# Designing a nanobody against FliW

The target is the flagellar assembly factor FliW from Nautilia.

Target sequence: MKFKVKKPIPGFENVEEVELSKVDDTIAVLKDGEGRVLFSLINPFALREYSFDVPSDVKALLNINENSKIEVYNNIVMKEPVTESIVNFKAPFLFNLDNQTCAQVILENETFEKMGEFLN

Starting nanobody, numbered sequentially along the chain: EVQLVESGGGVVQPGGSLRLSCVASRIISSYSVFAWYRQTPGNQRDWLATIVSEENTNYADSVKGRFTVSRDNAKNTVYLQMNSLRPEDTALYYCRDSILGYWGQGTLVTVSS

Predicted structure:
């Protein structure tokens, strides 16, 4: 599914459209308009407690309201072994499925964590 | 306006079971993420479980193996099955829409002999 980027993605500021390709309910891949992989993505809610307030500017950019269908994915840097992979809880991607828009949010009180903390 | 209404709380003996329900006032989509929390007086709400999908769930260590979260999107309902209940499970139990941030009013569970 393709989404219009409403806020420049750090490191990929020239990318205005992305494709979210879901592998399953947990893993996805984010691609640019030419099919190049930008990020491996993981659903952060599957890993641990996770919540945040969506900043008001992002709510406006994505037209988020109480009825919006929003998906959230976070970058994961895959490493060998998989327990050393790094999950970026600081910068979730929000995808509004109602209007095909997306943006990345920066959370001041979040951090990067190893995948091994969530694999038992 | 979204409302979440928990029910199924009550008094149960140690080792007993309860099933909590959380009913949303609007249609739950497959994209909705729900969580269960509990709170004792004077303390912060403790996270218990999250459900992303019927096959994608996550639990706090304190309840893993005893509690099971599930959902029935056709009924706009999320469930928490609580087994092997202990006196320390006595609390007010809340459901939450994890993405949009809405909370229910809570349902009381008392585990006492």

Every structure and every effect described here comes from computer prediction, and none has been measured.

## Around the target's F45–L47 helix

We begin with two mutations in the binder, V33->T and Y102->K. V33, in CDR1, rests against the target's F45, while Y102, in CDR3, lies against the target's E66. Predicted binding is weaker, and the pair cannot be placed reliably on FliW. Lysine might seem a natural partner for glutamate, but it gives up a broad ring, and we cannot yet tell which mutation matters.

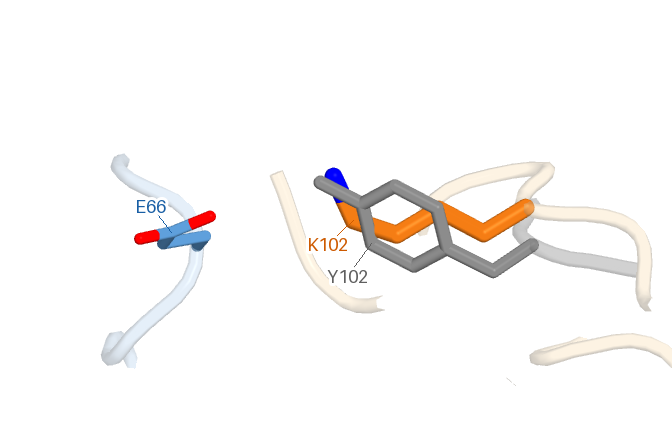
Y102->K beside target E66, with the old side chain in gray, the new one in orange and target residues in blue. In every panel, a dashed line is a polar contact in that particular model; the text follows the consensus of the predictions, so the two can differ.

The second trial returns to the parent, meaning the best design so far, and combines V33->T with N58->R. V33 meets target F45, and N58, in CDR2, hydrogen-bonds to the backbone of target L47. This variant ranks worse. Its binding mode is uncertain, though a long, charged arginine may fit poorly so close to the helix.

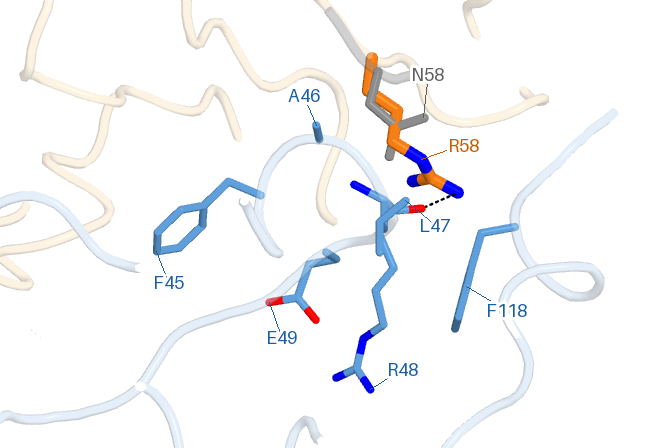
N58->R near target residues F45 to E49 and F118.

Next come N58->Q and R96->V, replacing the asparagine that bonds to target L47 and a CDR3 arginine that hydrogen-bonds to target S51. Predicted affinity falls, with no dependable structure to inspect. Valine cannot make the arginine's bond, and glutamine moves the amide farther out, so either could be responsible.

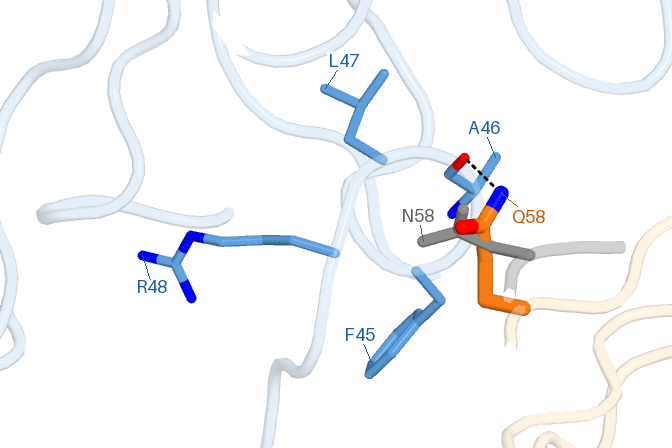
N58->Q alongside target F45, A46, L47 and R48.

Now take N58->D alone, which keeps the shape of the side chain bonded to target L47 but makes it acidic. The design ranks worse, and its placement is again doubtful. One plausible reading is that a negative charge is unwelcome beside the helix's backbone carbonyls.

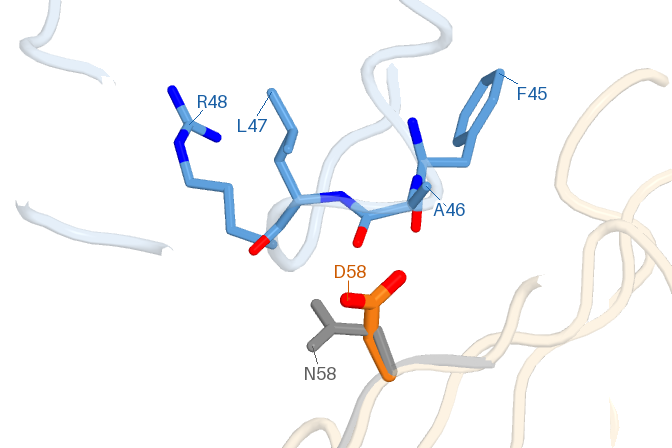
N58->D overlaid on the parent's pose, with target F45, A46, L47 and R48.

The fifth trial pairs V33->T, at the contact with target F45, with L100->M. In the parent, this CDR3 leucine only grazes target I64, N65, E66 and S68. Predicted binding is essentially unchanged. T33 still meets F45, as its valine-like shape would suggest, and M100 reaches I64. Threonine is therefore tolerated in this pairing, which shifts suspicion toward its partners in the first two trials.

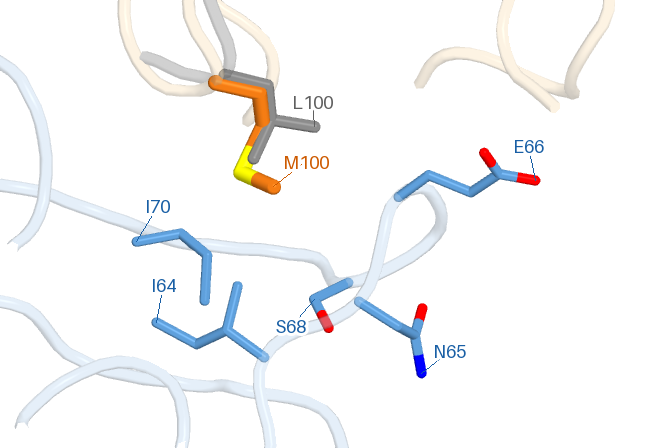
L100->M facing target I64, N65, E66, S68 and I70.

What about N58->V, which exchanges the hydrogen bond to target L47 for a small nonpolar side chain? Predicted affinity rises, and this variant becomes the parent. V58 settles against target A46, so the bond is evidently dispensable. Set beside the variants carrying arginine, glutamine and aspartate, this suggests that the spot prefers a compact hydrophobic group.

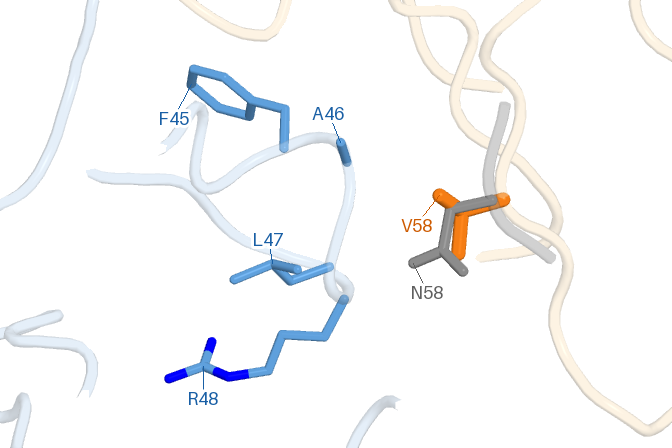
N58->V next to target F45, A46, L47 and R48.

From that parent we try V33->F and T50->E. V33 touches target F45, and T50, in CDR2, just brushes the same ring. Predicted binding is far weaker, and no trustworthy complex emerges. Phenylalanine may crowd F45, while glutamate would bring charge to a hydrophobic patch near the target's own E49. The trial cannot separate the two.

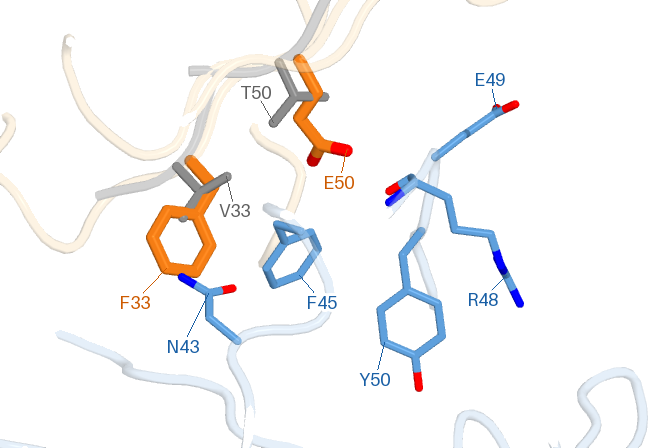
V33->F and T50->E amid target N43, F45, R48, E49 and Y50.

## CDR2 and CDR3, from target D25 to E66

The eighth trial makes E55->S and Y102->F. E55, in CDR2, has no lasting contact with FliW, and Y102 lies against target E66. The pair ranks better and is carried forward. S55 now hydrogen-bonds to target D25, and F102 keeps the E66 contact without a hydroxyl. Removing a negative charge near D25 could well help, but neither mutation is tested alone.

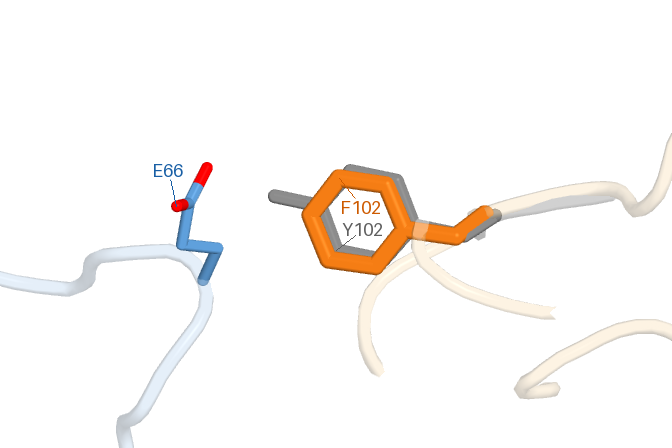
Y102->F beside target E66.

Consider V52->I with S98->G. V52, in CDR2, sits against target F45 and A46, and S98, in CDR3, also meets F45. Here predicted affinity falls. I52 retains both neighbors, but G98 hardly reaches F45, and binder T50 loses the contact it makes with that ring in the current parent. The enclosure of F45 seems to loosen, whether through the missing side chain or the bulkier one.

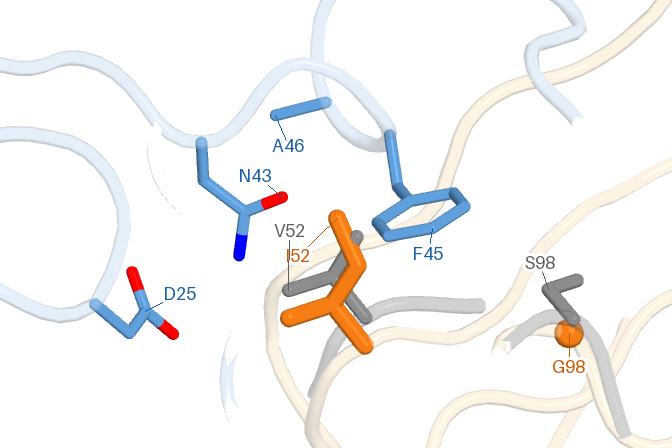
V52->I and S98->G with target D25, N43, F45 and A46.

Two CDR3 mutations follow, I99->L and F102->M. I99 nestles among target F45, I70 and V72, and F102 lies against target E66. The result ranks far worse, with no reliable binding mode. Both swaps keep hydrophobic character, so shape may be the issue: leucine branches at a different carbon, and methionine has no flat ring.

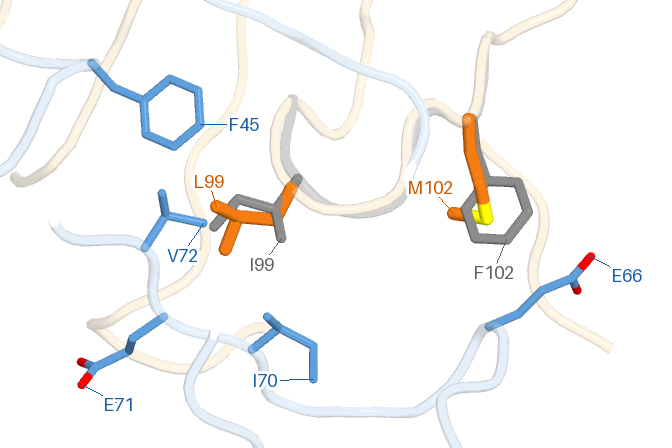
I99->L and F102->M near target F45, E66, I70, E71 and V72.

N56->L replaces a CDR2 residue that hydrogen-bonds to target T26. Predicted binding stays about level, and we keep the parent. L56 leans on target D25 and A46, while binder T50 slips from target F45. The new contacts may simply offset those that are lost.

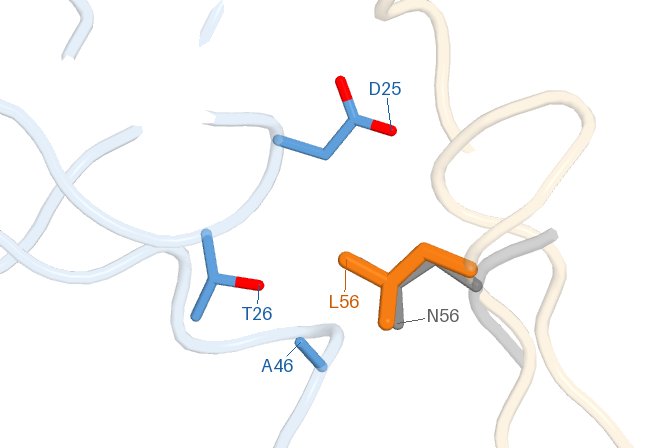
N56->L with target D25, T26 and A46.

## Along the target's I64–I70 stretch

L100->F enlarges a leucine that only skims target I64, N65, E66, S68 and I70. This design ranks about the same, so the parent stays. F100 engages I64 and I70, and binder Y31 gains target K69, but binder T50 again loses target F45. There appears to be room for a ring, although filling it brings no net benefit.

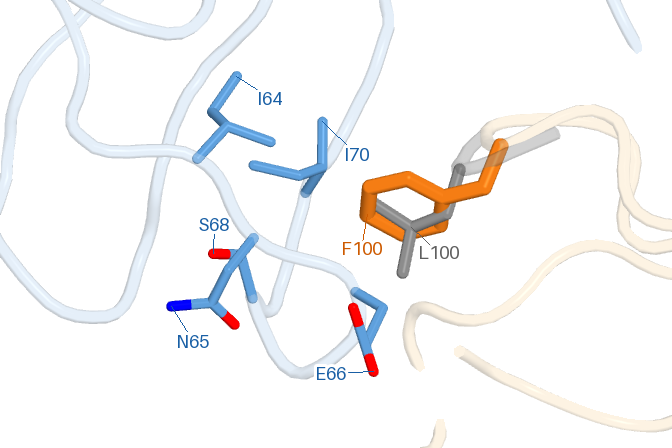
L100->F facing target I64, N65, E66, S68 and I70.

In CDR1, S29->A removes the hydroxyl from a serine that lightly touches target K69. Predicted binding is weaker. A29 makes no persistent contact with FliW, but losing so faint a touch hardly explains the result. An effect on the loop's conformation is possible.

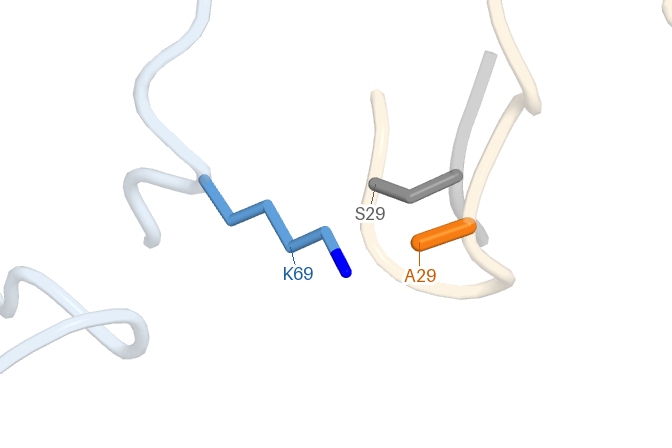
S29->A near target K69.

We then combine S29->A with L100->I, changing the residues that graze target K69 and the stretch from I64 to I70. Predicted affinity falls sharply, and the complex becomes uncertain. The drop exceeds that of S29->A alone, so isoleucine probably adds a cost. Its branch near the backbone, which leucine, methionine and phenylalanine all lack, might disturb CDR3.

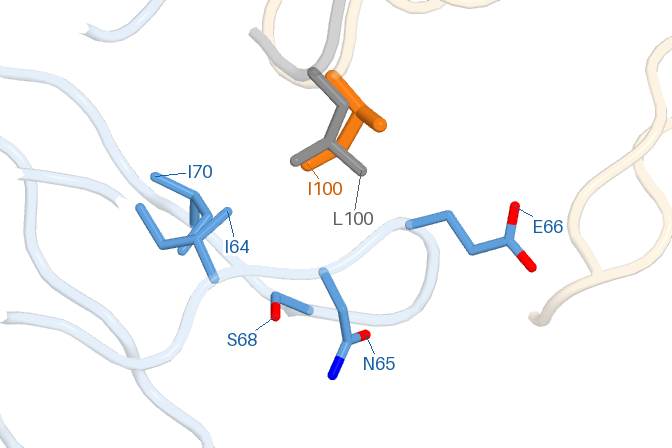
L100->I beside target I64, N65, E66, S68 and I70.

The next trial makes S53->R and L100->V. In this parent S53, in CDR2, has only a slight contact with target D25, and L100 skims the same I64–I70 stretch. The variant ranks far worse and cannot be positioned with confidence. Arginine could in principle pair with D25, but may be too large or too near target K22. Valine shares isoleucine's early branch, so it is a suspect too.

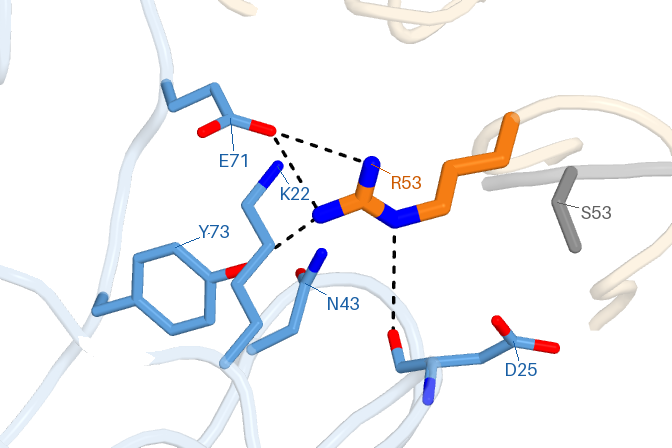
S53->R among target K22, D25, N43, E71 and Y73.

## CDR1 and CDR3, from target F45 to E71

Y31->F and F102->S alter two aromatic residues. Y31, in CDR1, lies against target E71 and L97, and F102 against target E66. Predicted binding weakens. F31 keeps E71 but not L97, S102 no longer holds E66, and binder T50 loses target F45. Lysine, methionine and serine at 102 have each appeared in poorer designs, which suggests a ring is useful there, although each came with another mutation.

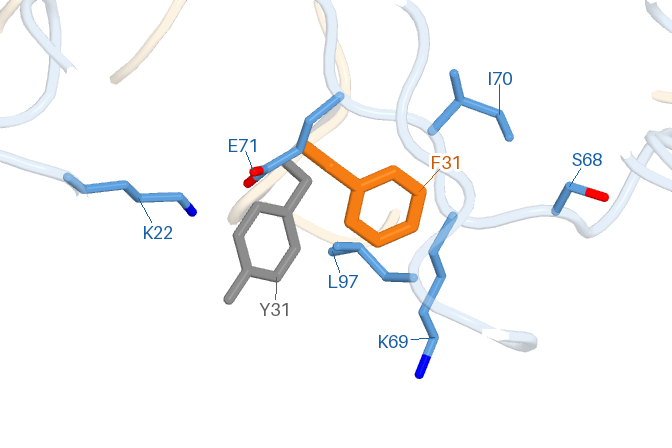
Y31->F with target K22, S68, K69, I70, E71 and L97.

Now we try R96->M and S98->G, at the hydrogen bond to target S51 and the contact with target F45. Predicted affinity drops steeply, leaving no credible structure. Methionine has much of arginine's length but not its hydrogen-bond donors, and glycine has no side chain to offer F45. Both losses echo earlier trials, though neither is isolated.

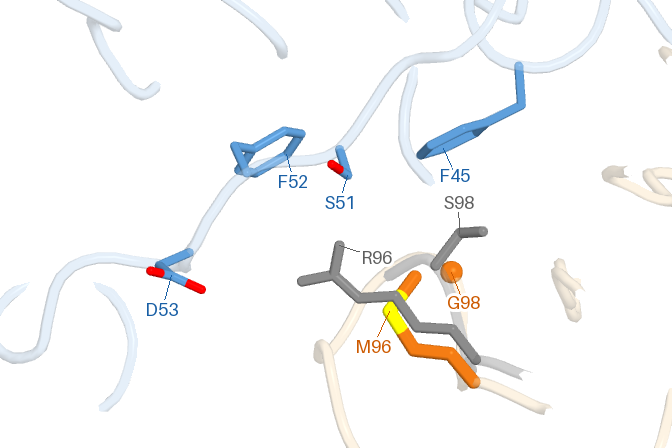
R96->M and S98->G near target F45, S51, F52 and D53.

R26->K changes a CDR1 arginine that, in this parent, lies against target N67 and hydrogen-bonds to it. The ranking holds about steady, and the parent is retained. K26 merely brushes target E66 and S68. The N67 bond thus seems to contribute little, at least while the positive charge remains.

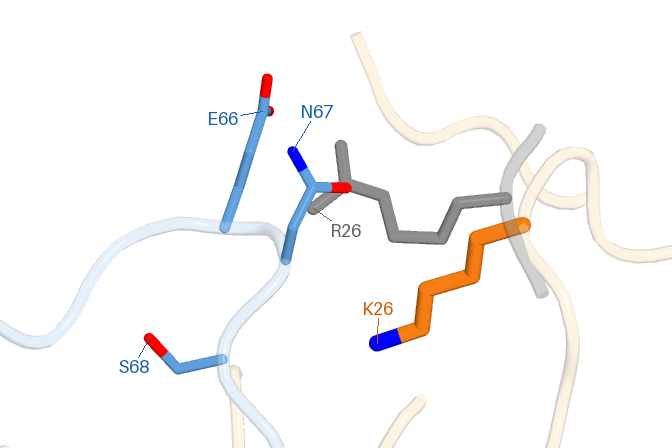
R26->K beside target E66, N67 and S68.

Take S29->G together with S98->A. S29 lightly touches target K69, and S98 meets target F45. Predicted binding is stronger, and both mutations are kept. A98 stays against F45, G29 has no regular contact, and binder Y31 gains K69. A methyl group may suit the F45 ring, and glycine may let CDR1 adopt a shape that alanine at 29 disfavors. Credit belongs to the pair.

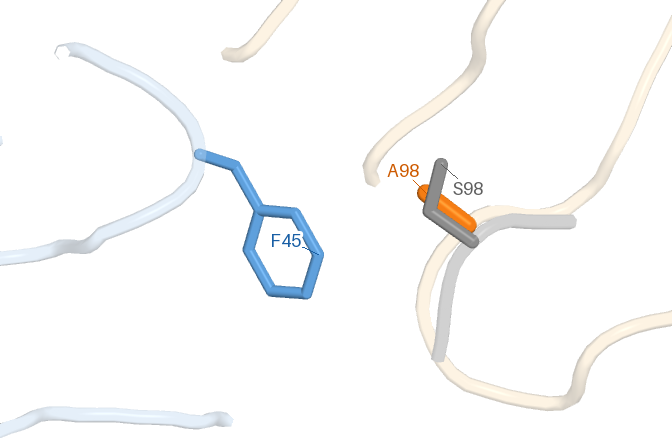
S98->A next to target F45.

## What FliW wants from a binder

That variant is the best overall, carrying S29->G, E55->S, N58->V, S98->A and Y102->F. It ranks far better than the start, and its interface is predicted with confidence.

Final sequence: EVQLVESGGGVVQPGGSLRLSCVASRIIGSYSVFAWYRQTPGNQRDWLATIVSESNTVYADSVKGRFTVSRDNAKNTVYLQMNSLRPEDTALYYCRDAILGFWGQGTLVTVSS

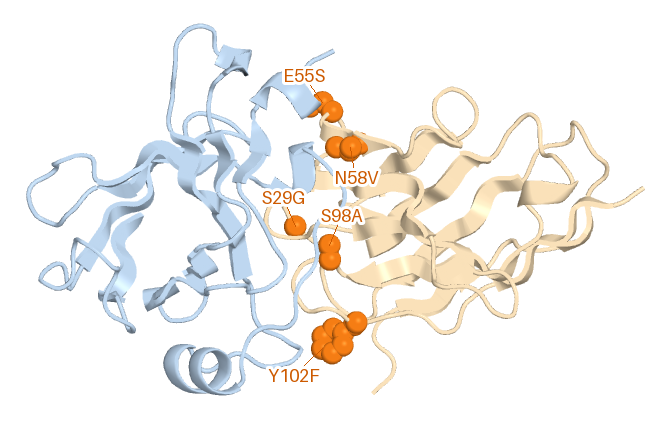
The final complex, with FliW in pale blue, the nanobody in pale orange and side chains that differ from the start as orange spheres.

The predictions favor a close fit around target F45, made by binder V33, T50, V52, A98 and I99. These positions appear to want small or medium uncharged side chains, with I99 also reaching target I70 and V72. Nearby, valine at binder position 58 is the only mutation shown to improve predicted binding on its own, although its A46 contact is not prominent in the final model.

Around this center, the predictions favor hydrogen-bond donors and rings. Binder S53 and N56 bond to target D25, N56 also to T26, and R96 to S51. Binder Y31 lies against target K69 and E71, and F102 against E66. The binder's framework Y37 bonds to target E49, and W47 touches R48 and E49, though neither is varied here. The S55 bond to target D25 does not stand out in the final model, so shedding the glutamate may matter more than that bond.

The clearest things to avoid, by these predictions, are aspartate at binder position 58 and alanine at 29. Paired mutations also argue, less firmly, against bulk or charge beside target F45, and against glycine at binder 98, leucine at 99, isoleucine or valine at 100, and the loss of R96 or the ring at 102.